The target is a HigA-family addiction module antidote protein from Yersiniaceae, possibly a single domain of it.

Target sequence: MSVQHPGEVIQAAVEASGLTLRQVGEKVGISHATLSRLINKKAQLTAEAAVKLGGFCNETPLALLSIQNRYDLAQIMGDDAQI

Starting minibinder sequence: SGYYEKLSLEELKKIGEEIFEIGRIFRETGEFDPEELRRLYNIAAANPEKLGDPELDFLKELDVDAEDLKKESRFKISIYIEDIELFAEAALAQ

Modelled complex:
Amino acid sequence: MSVQHPGEVIQAAVEASGLTLRQVGEKVGISHATLSRLINKKAQLTAEAAVKLGGFCNETPLALLSIQNRYDLAQIMGDDAQI
Amino acid sequence: SGYYEKLSLEELKKIGEEIFEIGRIFRETGEFDPEELRRLYNIAAANPEKLGDPELDFLKELDVDAEDLKKESRFKISIYIEDIELFAEAALAQ
Repeated sequence: MSVQHPGEVIQAAVEASGLTLRQVGEKVGISHATLSRLINKKAQLTAEAAVKLGGFCNETPLALLSIQNRYDLAQIMGDDAQI
Repeated sequence: SGYYEKLSLEELKKIGEEIFEIGRIFRETGEFDPEELRRLYNIAAANPEKLGDPELDFLKELDVDAEDLKKESRFKISIYIEDIELFAEAALAQ
């Protein structure tokens, strides 16, 4: 089982919302550029972004950051599927 | 001028119109031309500074070829189009 990136959770929430990325960004207070980079796995989720996205994603900020931490550890350790 | 060359403002406005057209077609029909999307994305990535909008600096050339691009999910294609629609808006606002 591959290790999830928080961008996958964000993408699923955006897709389910039916909103454009701009509309989501305006709603949560995060730029389109940052959201695009997170969804494309080109940026790490910061604590500030996790707070802003938590309610929209139906996740606690800590849950989102835990996904990021598991992803980061998997990249360093070479293991995947740590849940 | 070169391939993804620095274009004049008038040329960038035409690119912006092309971007909005492919976005409209995609949203109406679900269809897109992978070569055209790739071309427009890479033109936008090569010309962000002419528009004076630092929010466009995130645009980088696509690193996937057209065959791989057409395999992407519909949602992912919509994000690529939204990325360059930011460029198109800036270009047409000039």

All structures and outcomes described here are computed by structure prediction, and none was measured.

In the first step, I79S is predicted to disfavor association relative to the starting design, which serves as the baseline. Ile79, in the binder's helix 4, packs against target Leu21, whereas the serine variant has no reliable modelled placement. A small polar side chain probably leaves that nonpolar contact unfilled.

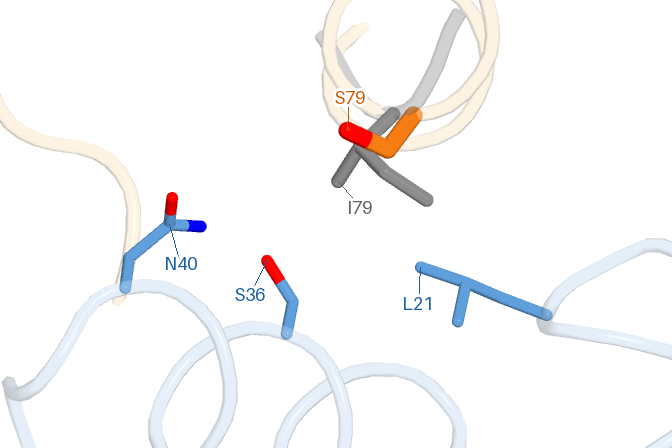
I79S near target Leu21, Ser36 and Asn40, with the old side chain gray, the new one orange and target residues blue. These views use one predicted model apiece and draw its polar contacts as dashes; the description keeps to bonds found in a majority of the models.

With E55F+F75D+E82Q, predicted affinity falls. In the baseline, binder Glu55 in helix 3 only grazes target Ser31 and Ala33. In helix 4, Phe75 lies against target Gln11, Val14 and Glu15, and Glu82 rests on target Thr20 while hydrogen bonding to the Leu21 backbone. The variant's position is uncertain. An aspartate near Glu15 could be repelled, but the replacements cannot be judged separately.

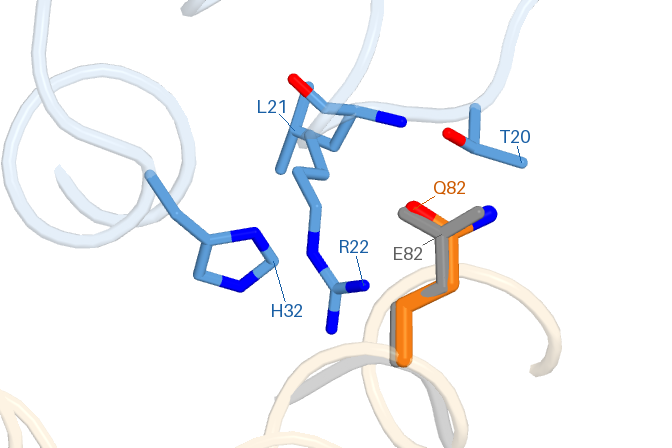
E82Q near target Thr20, Leu21, Arg22 and His32, with the variant overlaid on the baseline pose.

The F75L+L86I+E89D variant performs on par with the baseline in the prediction and is not retained. Besides Phe75, it alters binder Leu86, which packs against target His32, and Glu89, which forms a salt bridge with target Arg22. Each replacement preserves nonpolar character or charge, which may explain the tolerance, although the pose is too uncertain to show whether the contacts survive.

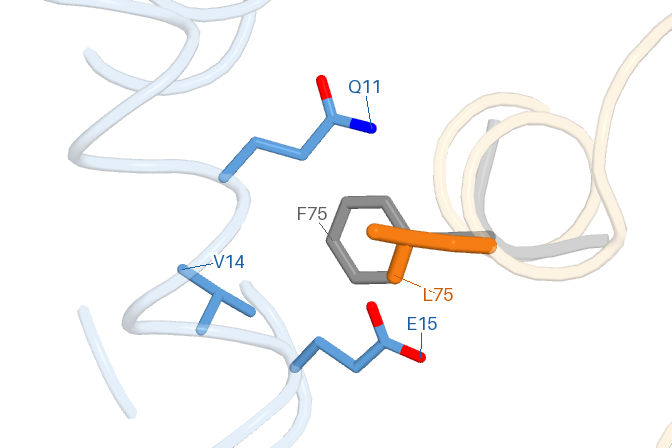
F75L beside target Gln11, Val14 and Glu15.

With E55N+F75N+E82F present, the binder's hold is expected to loosen. Position 55 contributes little contact to begin with, but position 75 loses its ring and position 82 loses the polar group suited to the backbone of target Leu21. Either loss could matter, and no dependable pose emerges to distinguish them.

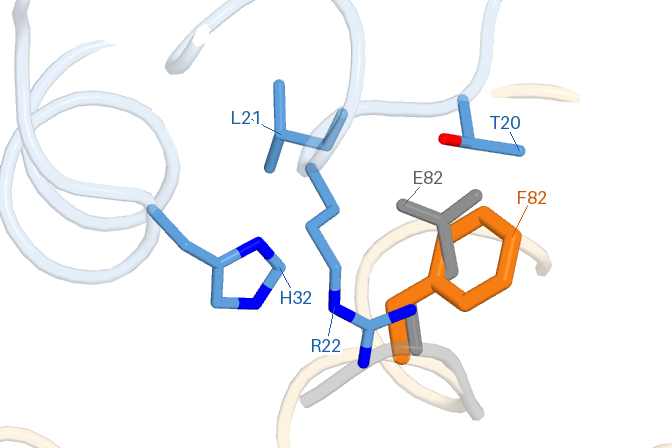
E82F near target Thr20, Leu21, Arg22 and His32.

For D83Y, predicted binding deteriorates. Binder Asp83, in helix 4, hydrogen bonds to target His32 and Ser36, and the tyrosine variant cannot be placed with confidence. The bulky ring likely fits poorly where a short carboxylate reaches both partners.

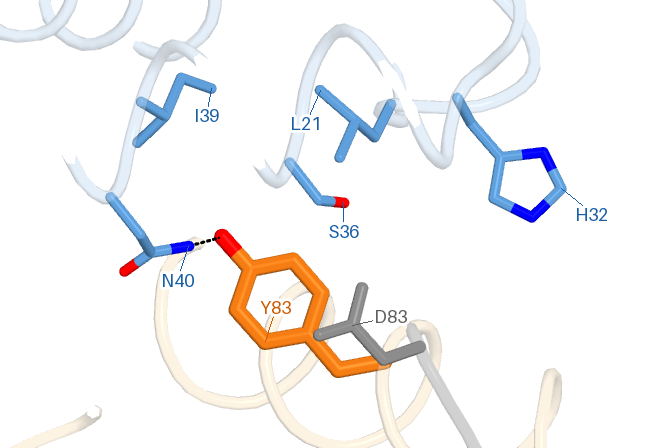
D83Y among target Leu21, His32, Ser36, Ile39 and Asn40.

The computed effect of F75H+E82F+D83Y on binding is negative. The variant puts a more polar ring against target Val14 and disturbs the hydrogen-bonding groups at binder positions 82 and 83. Its contacts are unresolved. D83Y is unfavorable alone and may suffice to explain the result.

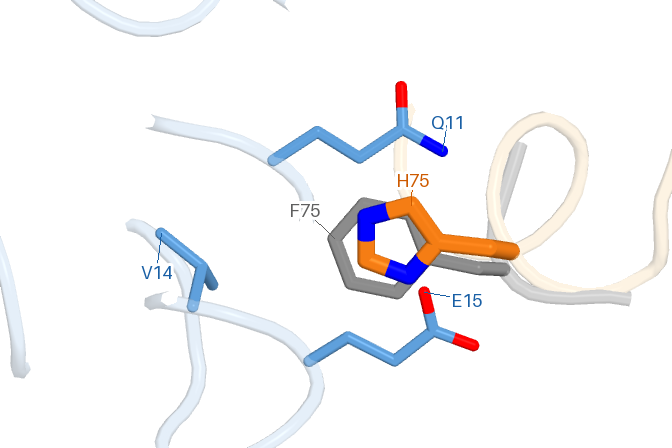
F75H near target Gln11, Val14 and Glu15, with the variant overlaid on the baseline pose.

For the binder carrying E55I+F58I+F75H, modelled association is less favorable than for the baseline. Phe58, in the binder's helix 3, packs against target His32, Ala33 and Arg37, and isoleucine offers a smaller surface that is not flat. With both interface phenylalanines replaced along with Glu55, and no settled pose, the cause cannot be assigned.

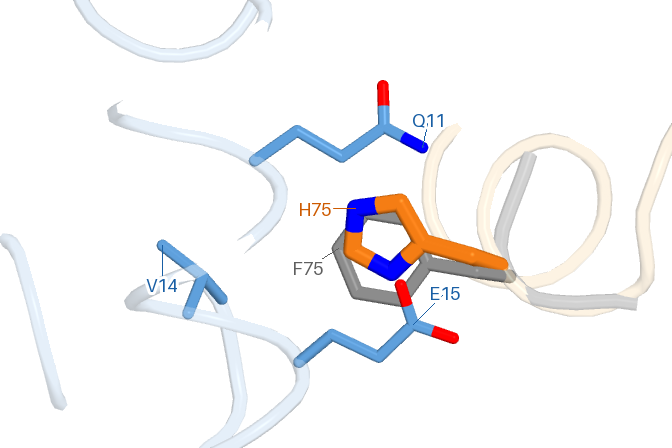
F75H beside target Gln11, Val14 and Glu15, shown by superimposing the variant on the baseline pose.

F75N alone lowers predicted affinity. The baseline's packing on target Gln11, Val14 and Glu15 gives way to an uncertain arrangement. Asparagine is small and polar, and probably cannot cover the valine and the neighboring side-chain carbons as phenylalanine does.

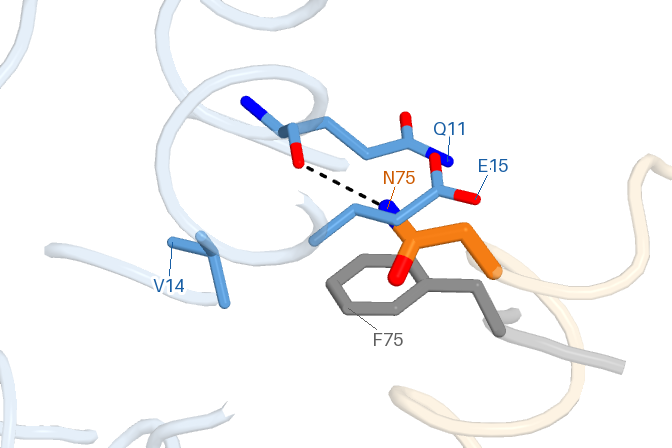
F75N facing target Gln11, Val14 and Glu15.

The F75K variant also performs worse than the baseline in the model. Lysine could in principle pair with target Glu15, but no reliable pose supports such a pairing. Together with the tolerated leucine-containing variant, this suggests that binder position 75 needs nonpolar bulk more than a complementary charge.

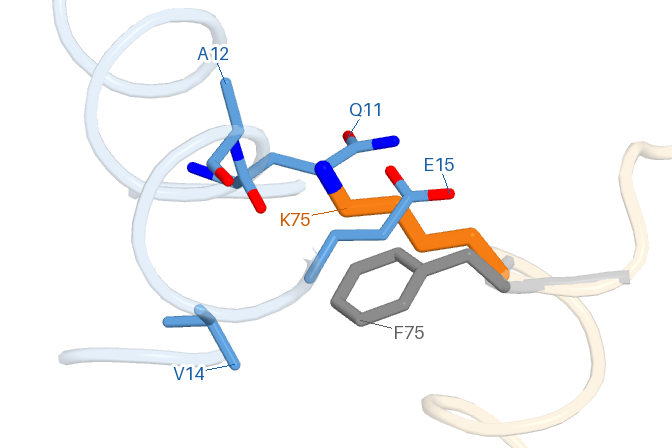
F75K near target Gln11, Ala12, Val14 and Glu15, with the variant overlaid on the baseline pose.

With D57E+K76E+I79L, the hold on the target is predicted to weaken. Binder Asp57 in helix 3 has no persistent target contact, Lys76 in helix 4 hydrogen bonds to target Asn40, and Ile79 meets target Leu21. The variant's placement is unresolved. K76E is the most drastic replacement, reversing a charge and removing a hydrogen-bond donor, but it is not isolated here.

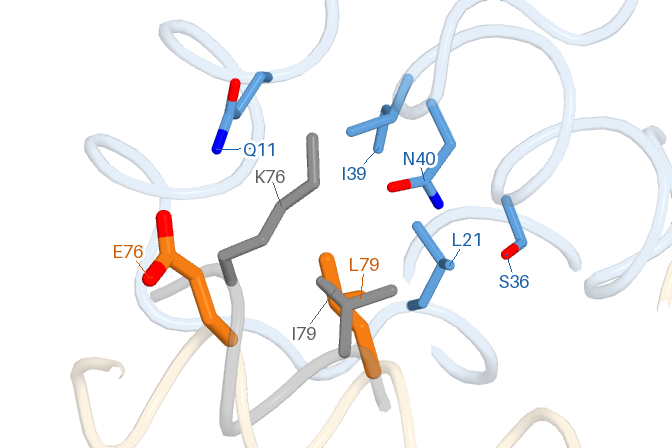
K76E and I79L near target Gln11, Leu21, Ser36, Ile39 and Asn40.

E89A reduces predicted binding. Alanine cannot maintain the salt bridge from the binder's helix 4 to target Arg22, and the model finds no well-defined complex. Since the variant containing Asp89 is tolerated, the negative charge is probably what matters.

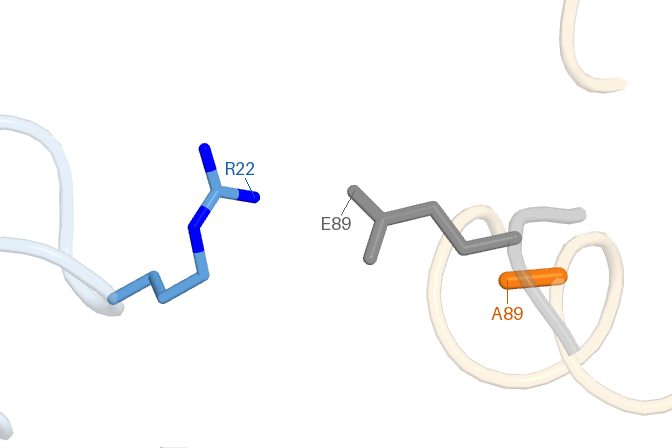
E89A opposite target Arg22.

Computed against the baseline, E82Q alone is positive for binding and is carried forward. Like the glutamate, binder Gln82 packs on target Thr20 and hydrogen bonds to the Leu21 backbone, so the contacts do not explain the gain. A neutral amide may be cheaper to shield from water than a carboxylate. The earlier loss with E55F+F75D+E82Q therefore likely arises from the other replacements.

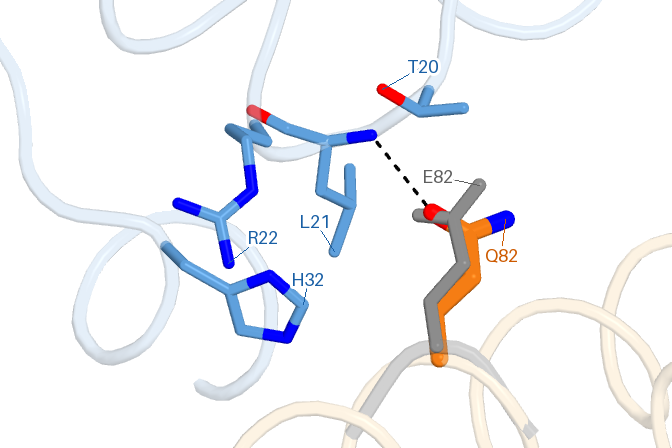
E82Q beside target Thr20, Leu21, Arg22 and His32.

For the binder carrying K76R, predicted association is strongly favored over the Gln82 baseline, and the replacement is kept. Lys76 hydrogen bonds to target Asn40, whereas Arg76 bonds to both Asn40 and Gln11. Elsewhere, binder Glu61 gains packing and a salt bridge with target Arg37, and binder Leu62 comes to rest against Asn40. The broad guanidinium group can donate hydrogen bonds in several directions, which plausibly steadies this region and seats helix 3 more closely.

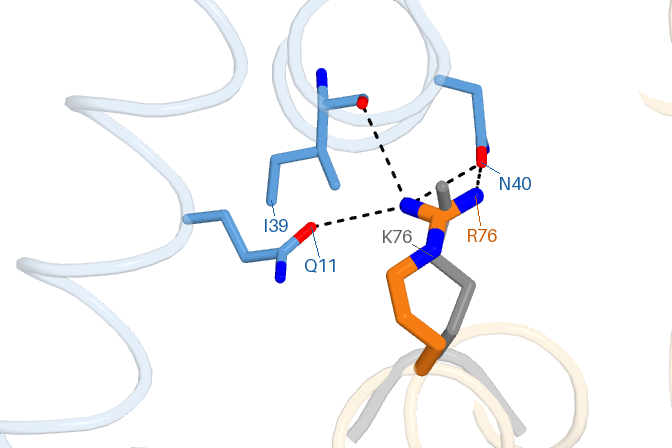
K76R near target Gln11, Ile39 and Asn40.

With E61D+E67M+I79L, predicted affinity rises, and this variant becomes the baseline. Binder Asp61 keeps the salt bridge to target Arg37 and the packing on Lys42, but loses the glutamate's packing on Arg37. Loop position 67 has no lasting target contact as either glutamate or methionine. Binder Leu79 retains target Leu21 and also reaches Ile39, while Phe58 recovers the contact with target His32 seen in the starting design. Wider nonpolar coverage by leucine is a reasonable explanation, though no replacement can be credited individually.

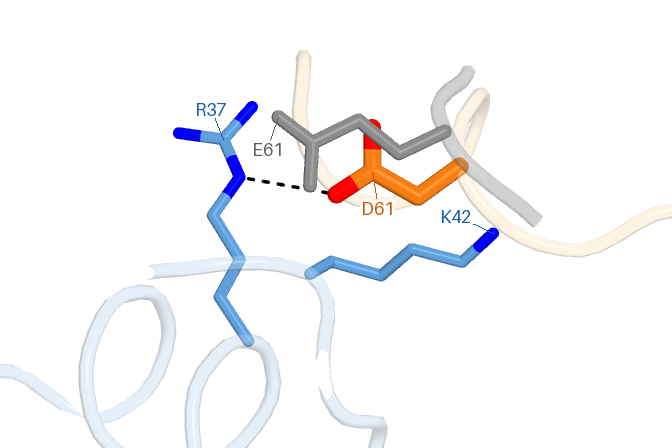
E61D beside target Arg37 and Lys42.

The F75A+R76E+D83S variant performs far worse than the baseline in the prediction. It removes the ring over target Val14, the donor to target Gln11 and Asn40, and the carboxylate engaging target His32 and Ser36. No credible pose remains, consistent with weakening several anchors of helix 4 at once, although their shares are unknown.

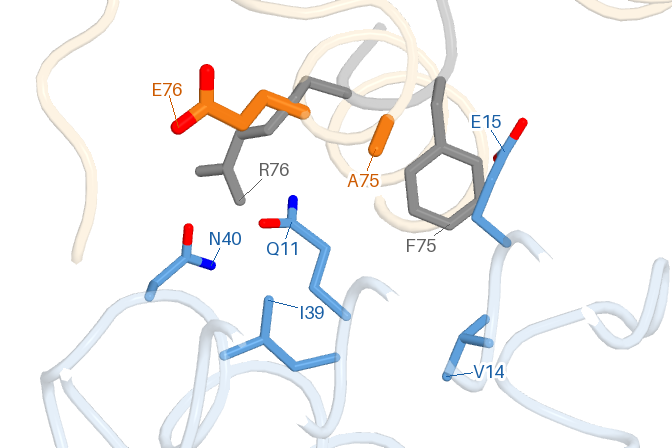
F75A and R76E near target Gln11, Val14, Glu15, Ile39 and Asn40.

With F58E, the binder's hold is expected to loosen sharply. In this baseline, Phe58 packs against target His32, Ala33, Ser36 and Arg37, whereas the glutamate variant lacks a trustworthy placement. Any attraction to Arg37 apparently fails to compensate for losing the ring and putting a charge on a packing surface.

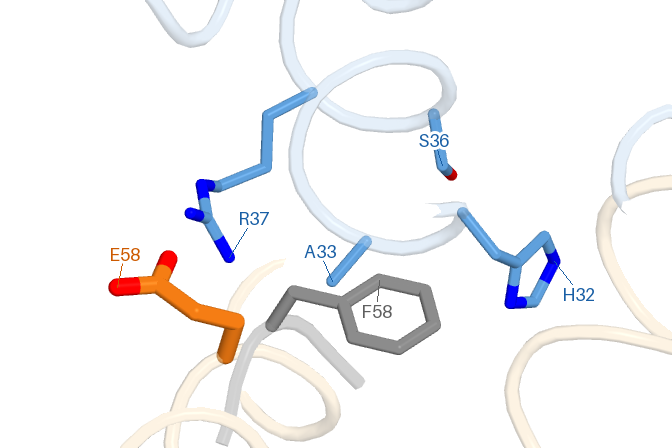
F58E facing target His32, Ala33, Ser36 and Arg37.

The best design overall carries E61D+E67M+K76R+I79L+E82Q. Its modelled interface is confident, and it is predicted to bind far better than the starting design.

Final sequence: SGYYEKLSLEELKKIGEEIFEIGRIFRETGEFDPEELRRLYNIAAANPEKLGDPELDFLKDLDVDAMDLKKESRFRISLYIQDIELFAEAALAQ

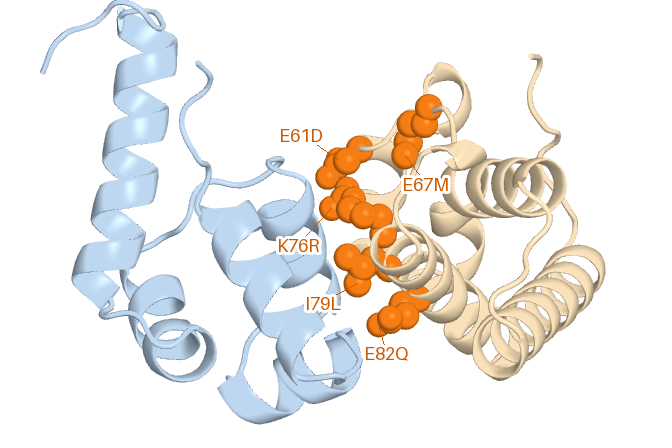
The final complex, with the target pale blue, the binder pale orange and side chains that differ from the start shown as orange spheres.

For this target, the predictions favor an interface carried by the binder's helices 3 and 4. Nonpolar bulk is preferred at the packing positions: phenylalanine at 58 against target His32, Ala33, Ser36 and Arg37, phenylalanine at 75 over target Gln11, Val14 and Glu15, and leucine at 79 against target Leu21 and Ile39. Binder Leu62 and Leu86 add packing on target Asn40 and His32, respectively.

Among the polar positions, the models favor arginine at 76 to link target Gln11 and Asn40, glutamine at 82 for the target's Leu21 backbone, and aspartate at 83 for target His32 and Ser36. Acidic side chains at 61 and 89 complement target Arg37 and Arg22. The predictions argue against polar or charged replacements at 58, 75 and 79, a bulky ring at 83, and loss of the charge at 89. Glutamate at 76 and phenylalanine at 82 also appear unfavorable, although both occur only alongside other replacements.